# Side-chain swaps in an antibody against a gas vesicle protein

The antibody Fv studied here covered a helical surface of a gas vesicle protein from Streptomycetaceae, where small and hydrophobic residues lay among arginines and glutamates. All structures and binding effects were computed with a model, not measured.

Target sequence: MHDPASPTPNSSEPTSTVSYGVAFETVGRVIAWYSREILAERRSPAPDTARMEQLIAEHRECMQDQARLEEAGGEEMAQLNARYAARLEELGSPGA

Starting Fv: VH: QVQLVQSGAEVKKPGSSVKVSCKASGGYLSYYAISWVRQAPGQGLEWMGGIIIRSGTTNYAQKFQGRVTITADESTSTAYMELSSLRSEDTAVYYCARVTSYSDFISYMNVWGQGTMVTVSS VL: QSVLTQPPSVSGAPGQRVTISCTGGNSNIGAANFVHWYQQLPGAAPKLLIYGDVTRASGVPDRFSGSQSGTSASLAITGLQADDEADYYCQSIDSSTSLLFFGGGTQLTVL

Predicted complex (target, then binder):
């Protein structure tokens, strides 16, 4: 269990310094969060079907965004990384 | 689009070894896992093992433990599977597949190589 | 012998519905681990069809669907077409060993 939130890449200037690996892991951590939530709902004695359907849809979107990194230029990589890093912080907040 | 391109077909003698390569084309390998799956003629898919590229961590199916070695070279985006002490029952198509799970609970293969036919005959 | 059991073959007429079962146990499907499905057309490499029990891979028509209950999973194909004639495999992970397993495969014939 590793949290790479401590080291931050250059956040003030050209986003082309964000590597594919950094962006991939950032999106991957959000994907992992959705995977665990979907499993938790499935294991619940009374699963919330609407919540599970929403989690699955959002999980699919994250998988699609991770796939876009394969063809992304440096600017798109950095934008996806920033978006998912912010998302990860939201998901880590109490009451999320 | 990411493609996995495998090395060409091989014909081997019993008792020898074979090493099949699997190179990512148009994408990245180092942040994924690679699984190796074989299929004997007329038979089903059989998972052999896999490697998490960045850590080098391997996991092998019990049937192949001791005979299979899976490695990777991050710098060339290439994974390798070596099977030793070959016998005729190892005649099969060997596939590599990229695993898109970051979580231990989700391990599925979204990109498959074209397959490498390995024939073991005396 | 496969940890995940599938019928060796199923058949259906064009336009009909068929289901393909995948039965595991308490350390895999029964532990709420996801089931994934692959289609292998004759002479081709396998292709991802369904992942996470229910989610269709890109480009897979909605007449393919997956489900999971207890220690079993199922792939349903409606509006059966000749081009659906293929081998189908389920796959999951075993929580006790952390090993990946395929089912034995099911040959679908369209009659």
């Amino acid at each position: 269990m590793h949290d790479p939130a401590s080291p931050t890449p250059n956040s003030s200037e050209p986003t082309s310094t964000v590597s594919y690996g950094v962006a991939f892991e950032t999106v991957g951590r959000v994907i992992a969060w959705y995977s665990r939530e979907i499993l938790a709902e499935r294991r619940s004695p009374a699963p919330d079907t609407a919540r599970m359907e929403q989690l699955i849809a959002e999980h699919r979107e994250c998988m699609q965004d991770q796939a876009r990194l394969e063809e992304a230029g440096g600017e798109e990589m950095a934008q996806l990384n920033a978006r998912y890093a912010a998302r990860l912080e939201e998901l880590g907040s109490p009451g999320a | 689009q990411v493609q996995l391109v495998q090395s060409g077909a091989e014909v081997k003698k019993p008792g020898s070894s074979v090493k099949v390569s699997c190179k990512a084309s148009g994408g990245y390998l180092s942040y994924y896992a690679i699984s190796w799956v074989r299929q004997a003629p007329g038979q089903g898919l059989e998972w052999m093992g896999g490697i998490i590229i960045r850590s080098g961590t391997t996991n092998y199916a019990q049937k192949f433990q001791g005979r299979v070695t899976i490695t990777a070279d991050e710098s060339t985006s290439t994974a390798y599977m070596e099977l030793s002490s070959l016998r005729s029952e190892d005649t099969a198509v060997y596939y590599c597949a990229r695993v898109t799970s970051y979580s231990d609970f989700i391990s599925y293969m979204n990109v498959w190589g074209q397959g490498t036919m390995v024939t073991v005959s005396s | 012998q496969s940890v995940l059991t599938q019928p060796p073959s199923v058949s259906g007429a064009p336009g009909q519905r068929v289901t393909i079962s995948c039965t595991g146990g308490n350390s895999n499907i029964g532990a709420a681990n996801f089931v994934h499905w692959y289609q292998q057309l004759p002479g081709a490499a396998p292709k991802l069809l369904i992942y996470g029990d229910v989610t269709r891979a890109s480009g897979v028509p909605d007449r393919f669907s997956g489900s999971q209950s207890g220690t079993s999973a199922s792939l349903a194909i409606t509006g059966l077409q000749a081009d659906d004639e293929a081998d189908y495999y389920c796959q999951s992970i075993d929580s006790s060993t952390s090993l990946l397993f395929f089912g034995g495969g099911t040959q679908l014939t369209v009659l």

Binder residues are marked HC (heavy chain) or LC (light chain), and unmarked residues belong to the target. Numbering is sequential along each chain. Each variant was compared with the template, the best design so far.

At the start, HC Y28, HC Y31 and HC Y32 gathered around Y20 and F24, while CDR-H3 reached from G28 to L39 and across to M63. The light chain met I38, L39, R42, R43 and R60.

## 1. HC R98Y + HC S103T

This pair of CDR-H3 swaps was predicted to diminish binding. HC R98 had formed a salt bridge with E70, which a neutral tyrosine cannot replace, whereas HC S103 had no stable contact. The lost charge was the likelier cause, but the swaps were not separated and the variant could not be placed reliably.

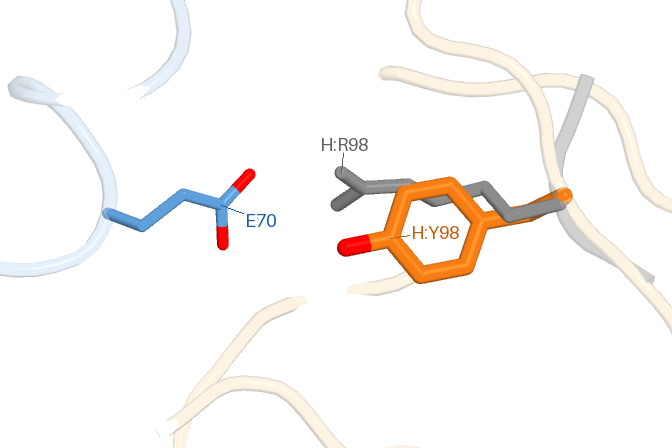
HC R98Y near E70, overlaid on the earlier pose, with the old side chain gray, the new one orange and target residues blue. Each close-up shows one of several predicted models, with close polar atoms joined by dashes; only those that persist from model to model count as bonds in the text.

## 2. HC I52F + HC F105L

With HC I52F + HC F105L, the modelled interaction got stronger, and the variant became the template. HC position 52, in CDR-H2, made no lasting contact with either side chain. In CDR-H3, HC F105 had rested on R36 and L39, while the smaller leucine sat against S35. The binder shifted, bringing LC F34 to H59 but breaking contacts with M63 and R43. Leucine may have fitted the helix better, though neither swap was tested alone.

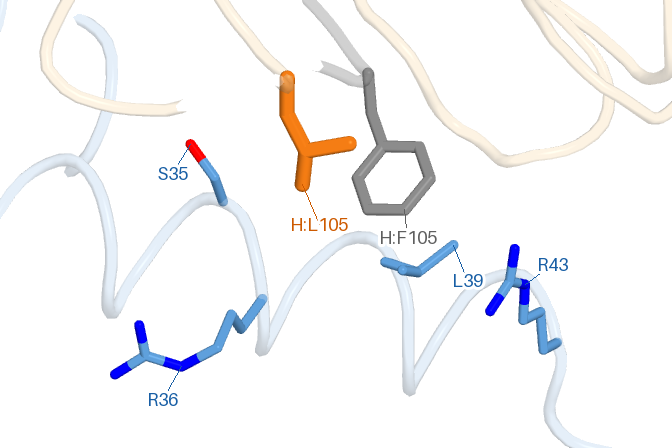
HC F105L with S35, R36, L39 and R43.

## 3. HC Y102F

HC Y102F was predicted to be tolerated, with no clear gain, so the template stayed. Removing the hydroxyl cost a hydrogen bond to R29, but the ring remained on E25 and G28 and reached F24. HC Y32 also gained a hydrogen bond to E70. In this pose, the ring apparently mattered more than its hydroxyl.

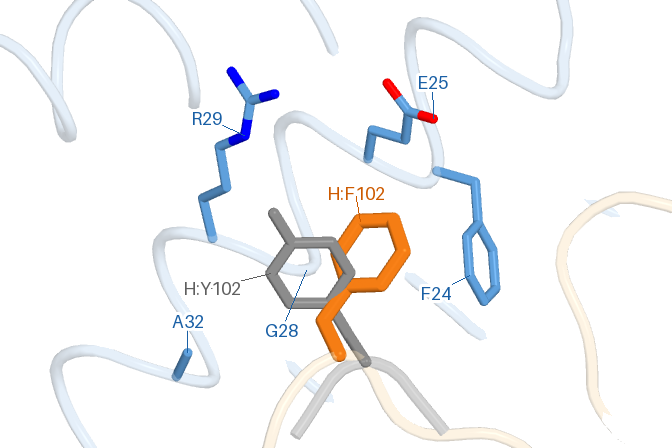
HC Y102F with F24, E25, G28, R29 and A32.

## 4. HC Y32N + HC Y102D

The variant carrying HC Y32N + HC Y102D scored below the template. In CDR-H1, HC Y32 had hydrogen-bonded to Y20 and packed against F24, but asparagine only grazed them. HC D102 touched I31 in place of E25, G28 and R29. Both swaps replaced a broad ring with a short polar group, probably leaving less surface buried.

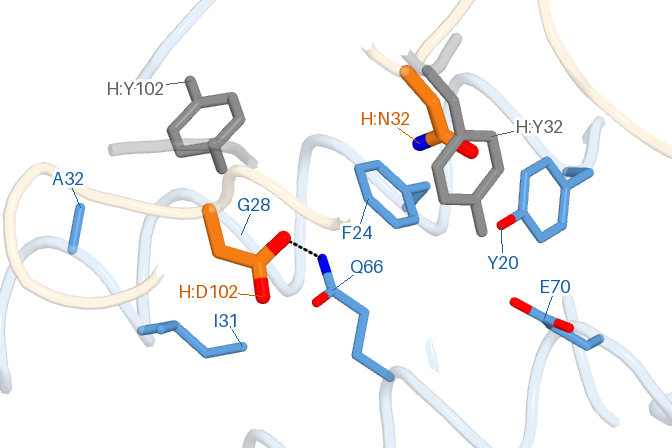
HC Y32N + HC Y102D with Y20, F24, G28, I31 and E70.

## 5. LC D53T

LC D53T, in CDR-L2, left predicted binding about unchanged and was not kept. The aspartate had formed a salt bridge with R42, which threonine hardly reached. Such a bridge may contribute little overall, since charged groups must give up water to pair.

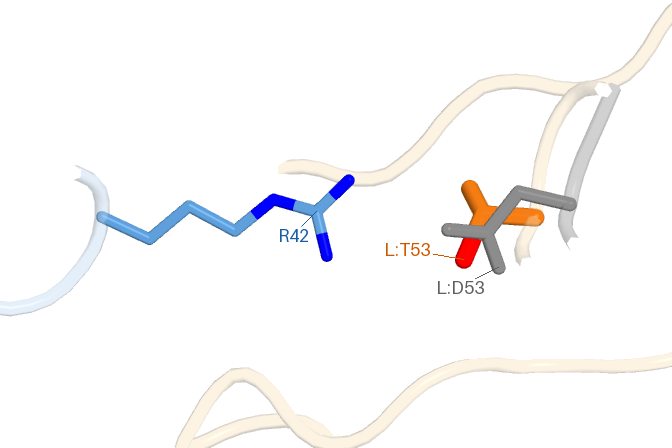
LC D53T beside R42.

## 6. HC Y28R + HC S103L

Combining HC Y28R with HC S103L was predicted to be damaging. HC R28 still lay on Y20, and HC L103 packed against E25 and G28, where serine had only brushed A32. However, HC Y32 lost its hydrogen bond to Y20, and LC F34 left S35 and H59 for R42. The new packing apparently did not repay these disturbances.

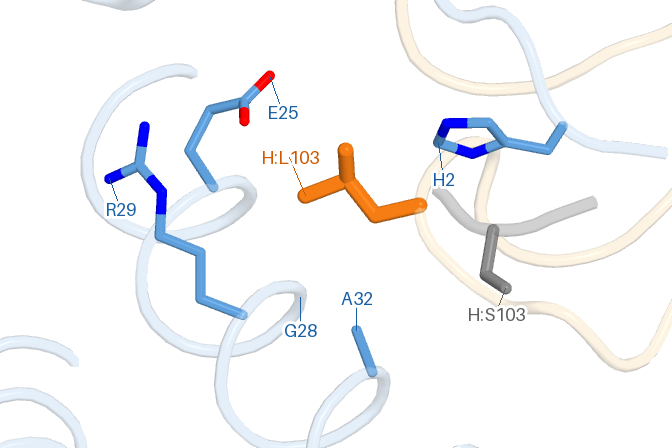
HC S103L with E25, G28, R29 and A32.

## 7. HC S103D

HC S103D was predicted to boost binding and was carried forward. Serine had brushed A32, and aspartate made similarly light contact with A32 and S35, so direct contacts did not explain the gain. A negative charge near R36 may have helped.

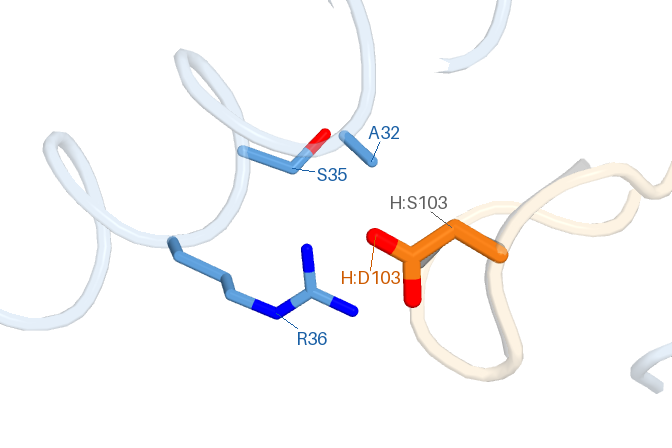
HC S103D with A32, S35 and R36.

## 8. HC I106F + LC N33Y

The HC I106F + LC N33Y variant ranked far lower than the template. In CDR-H3, HC I106 had packed against M63, whereas phenylalanine lay on S35 and H59, both partners of LC F34. That residue lost S35, and LC A32 lost its packing on R42. LC position 33, in CDR-L1, stayed at the fringe near R43. Crowding by the added rings was a plausible cause.

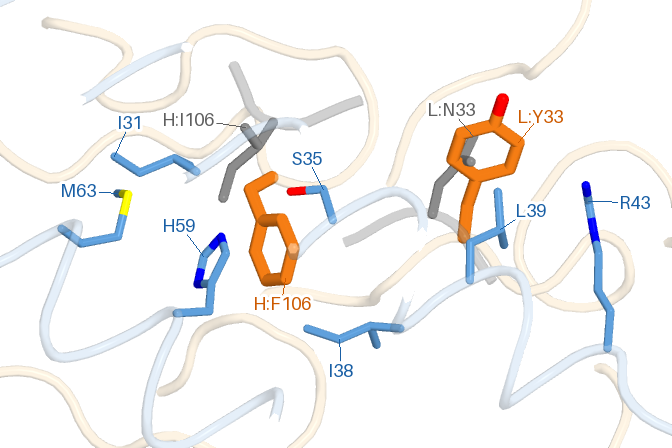
HC I106F + LC N33Y with S35, L39, R43, H59 and M63.

## 9. HC L105Q + LC F34R

The modelled interaction weakened with HC L105Q + LC F34R. HC L105, by now on R36 and L39, gave way to a glutamine against S35. In CDR-L1, LC F34 had covered S35, I38 and H59, but arginine lay on M63, close to the like charge of R60. The binder shifted, and LC D53 traded R42 for R60, while backbone hydrogen bonds to R42 and R43 broke. Lost hydrophobic packing and charge repulsion could both have contributed.

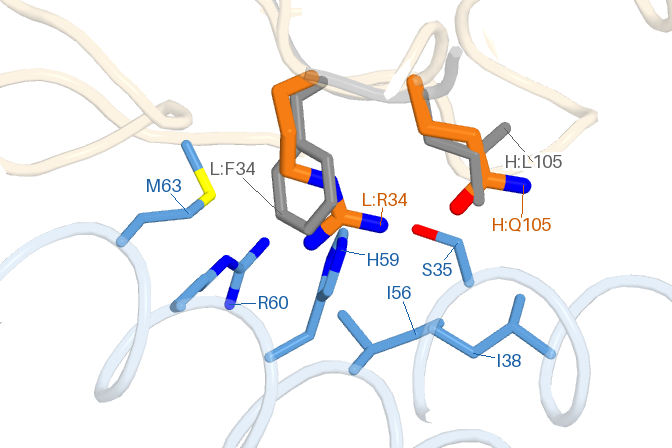
HC L105Q + LC F34R with S35, I38, H59, R60 and M63, the old binder overlaid on the new pose.

## 10. HC D104G

HC D104G was predicted to be advantageous and entered the template. Neither residue made a stable target contact. Nearby, however, HC Y102 gained packing on I31 and Q66 and a hydrogen bond to Q66, while HC I106 left M63. Glycine permits backbone angles that other residues disfavor, and it may have let CDR-H3 seat the tyrosine better.

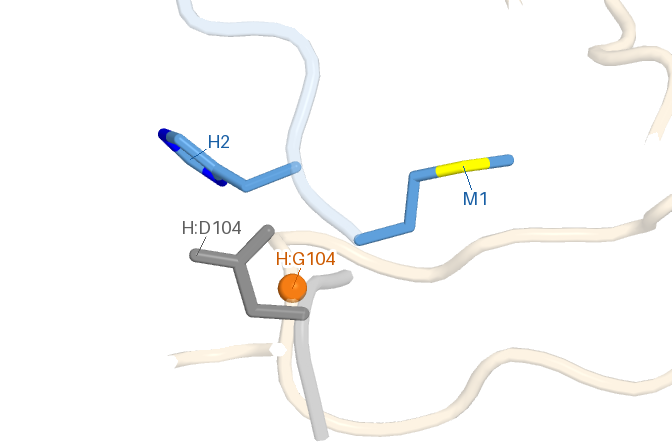
HC D104G with the target's M1 and H2.

## 11. HC S101G

HC S101G, in the same loop, scored far below the template. This position also had no stable contact before or after. HC Y102 withdrew from I31 and Q66 toward E25, and HC I106 returned to M63, largely reversing the previous rearrangement. The serine probably supported the loop's shape, showing that the effect of a glycine depends on where it falls.

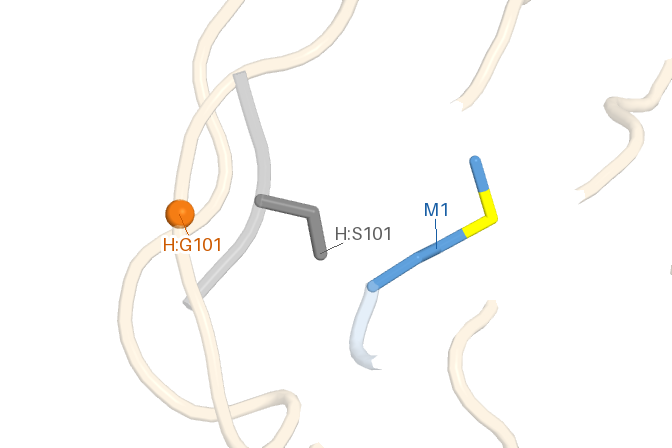
HC S101G with the target's M1.

## 12. LC T55S

LC T55S, in CDR-L2, was predicted to diminish binding. Threonine and serine both packed against R60, and the only new contact was between HC N59 and M1. The missing methyl group may have loosened the packing, but the contacts offered no clear explanation.

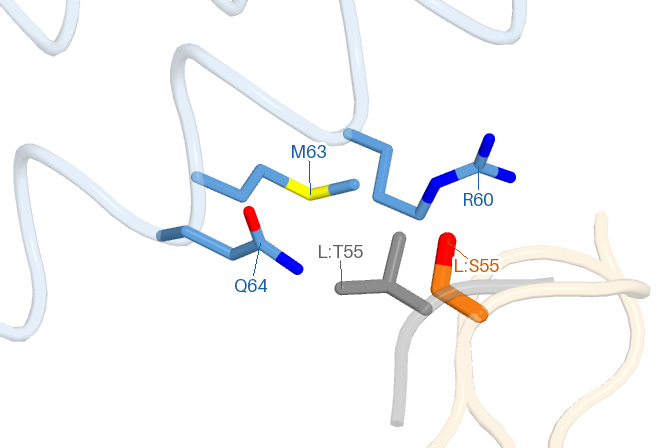
LC T55S with R60, M63 and Q64.

## 13. LC F34Y

With LC F34Y, the modelled interaction became much weaker. Phenylalanine had nestled among S35, I38, L39 and H59. Tyrosine instead lay on I56, H59 and M63, hydrogen-bonding to H59, and the binder shifted. HC D103 lost the salt bridge to R36 that it made in this template, and HC L105 left R36 too. The original site seemed unable to accommodate a hydroxyl, and the new hydrogen bond did not compensate.

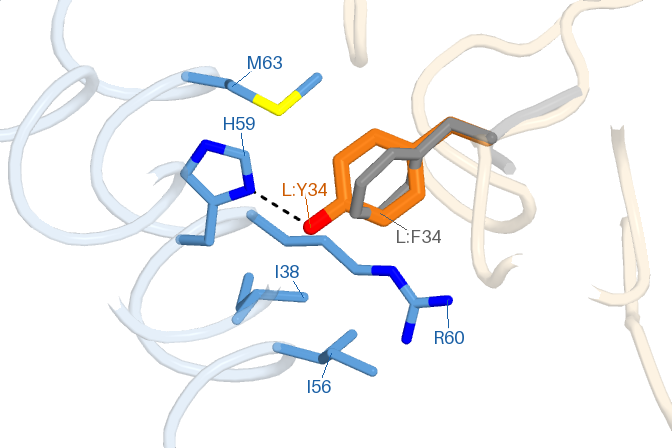
LC F34Y with I38, I56, H59, R60 and M63, the old binder overlaid on the new pose.

## 14. HC L105F + LC G52W

HC L105F + LC G52W was predicted to be severely damaging. Leucine had spanned S35, R36 and L39, of which phenylalanine kept only L39. In CDR-L2, LC G52 had skimmed M63, whereas tryptophan pressed against I38 and H59, beside the site of LC F34. The pose changed, and HC Y31 and HC Y32 lost contacts with Y20. The combined bulk probably displaced the binder.

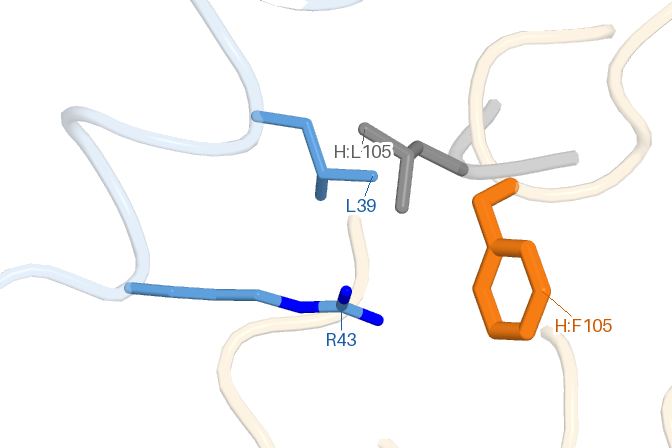
HC L105F with L39 and R43, the old binder overlaid on the new pose.

## 15. HC Y28F + LC G52R

The HC Y28F + LC G52R variant also ranked far lower. HC Y28 had packed against Y20 and E70, and LC G52 had lain just within reach of M63. No reliable pose emerged, so the new contacts were unknown. Both large replacements for LC G52 accompanied steep losses, suggesting limited room, although neither was tested alone.

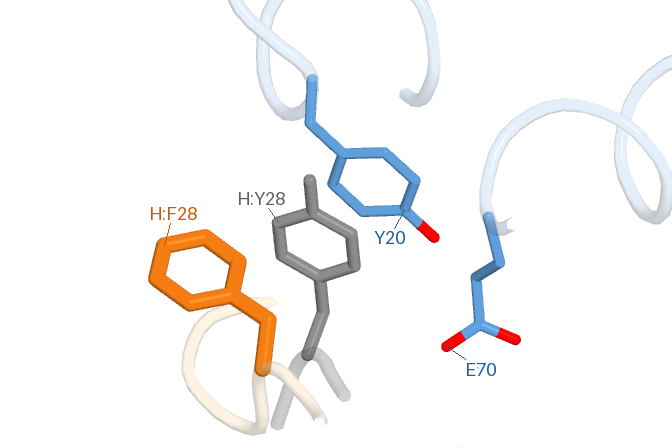
HC Y28F with Y20 and E70, overlaid on the earlier pose.

## 16. HC Y102R

HC Y102R was predicted to diminish binding sharply. Tyrosine had packed against G28, I31, M63 and Q66 and hydrogen-bonded to Q66. Arginine abandoned all of these for a salt bridge with E25, and LC F34 lost L39. The ion pair appeared a poor substitute for a ring lying between helices.

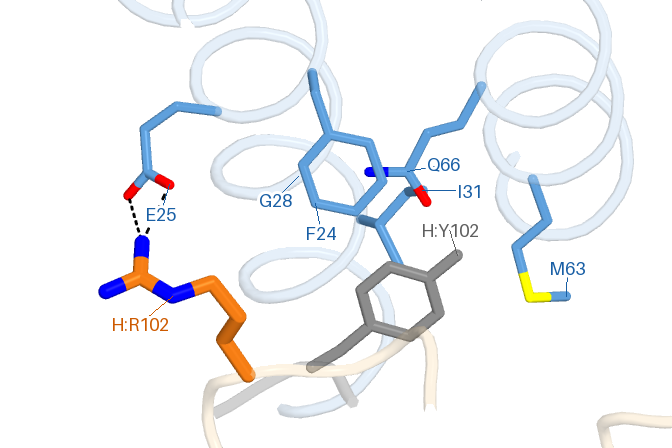
HC Y102R with E25, G28, I31, M63 and Q66.

## 17. LC N33S + LC T55N

LC N33S + LC T55N scored above the template and replaced it. LC N55 kept the packing on R60 and added a hydrogen bond, for which its amide oxygen is well suited. LC position 33 remained marginal near L39 and R42, but the backbone of LC G30 gained a hydrogen bond to R42. Either change could have supplied the benefit.

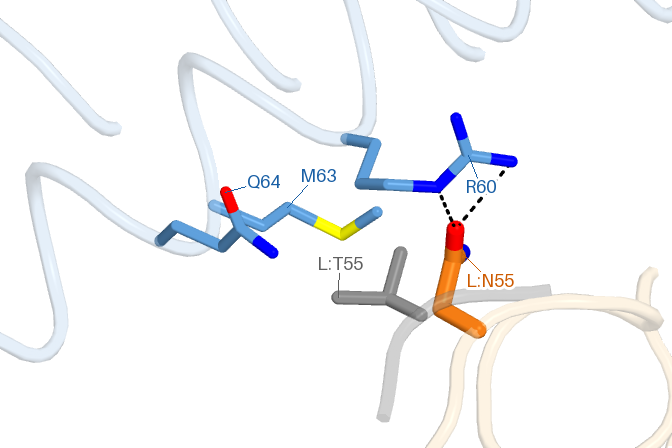
LC T55N with R60, M63 and Q64.

## 18. LC G30E + LC S33G

The CDR-L1 swaps LC G30E + LC S33G were predicted to be neutral and were not adopted. Glutamate made no stable contact despite the nearby arginines, and the backbone hydrogen bond from LC G30 to R42 disappeared. LC G33 brushed L39 and R42 as serine had. This edge of the interface seemed permissive.

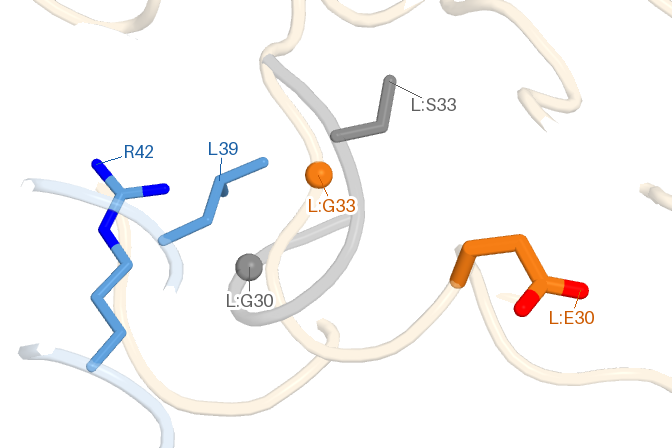
LC G30E + LC S33G with L39 and R42.

## The final design and the target's preferences

Variant 17 was the best overall and ranked far higher than the start, with a confidently predicted interface. It carried HC I52F + HC S103D + HC D104G + HC F105L + LC N33S + LC T55N.

Final Fv: VH: QVQLVQSGAEVKKPGSSVKVSCKASGGYLSYYAISWVRQAPGQGLEWMGGIFIRSGTTNYAQKFQGRVTITADESTSTAYMELSSLRSEDTAVYYCARVTSYDGLISYMNVWGQGTMVTVSS VL: QSVLTQPPSVSGAPGQRVTISCTGGNSNIGAASFVHWYQQLPGAAPKLLIYGDVNRASGVPDRFSGSQSGTSASLAITGLQADDEADYYCQSIDSSTSLLFFGGGTQLTVL

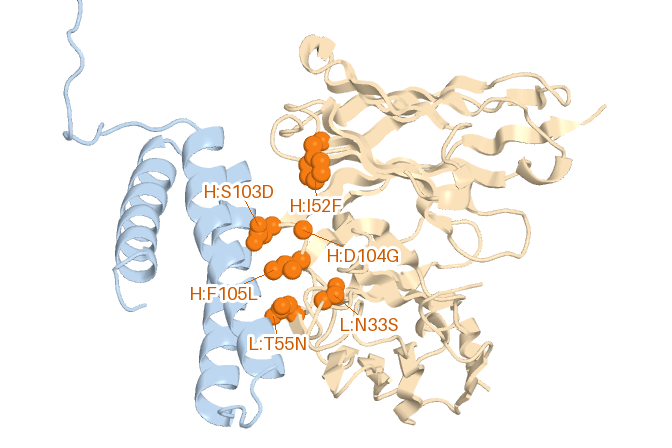
The final complex, with the target pale blue, the binder pale orange and side chains changed from the start as orange spheres.

The predictions favored a hydrophobic center: an aromatic ring at HC 102 over G28, I31, M63 and Q66, and phenylalanine at LC 34 against S35, I38, L39 and H59. Leucine at HC 105 and tyrosines at HC 28 and HC 32 also belonged to the best design, though they were changed only in paired swaps. Within CDR-H3, the predictions preferred serine at HC 101 and glycine at HC 104, probably for loop shape.

Around this center, they favored complementary polar groups: aspartate at HC 103 for R36 and, less certainly, arginine at HC 98 for E70 and asparagine at LC 55 for R60. The salt bridge from LC D53 to R42 appeared dispensable. The changes to avoid, on these predictions, were a charge at HC 102, a hydroxyl or positive charge at LC 34, serine at LC 55, and probably extra bulk at LC 52 or HC 106.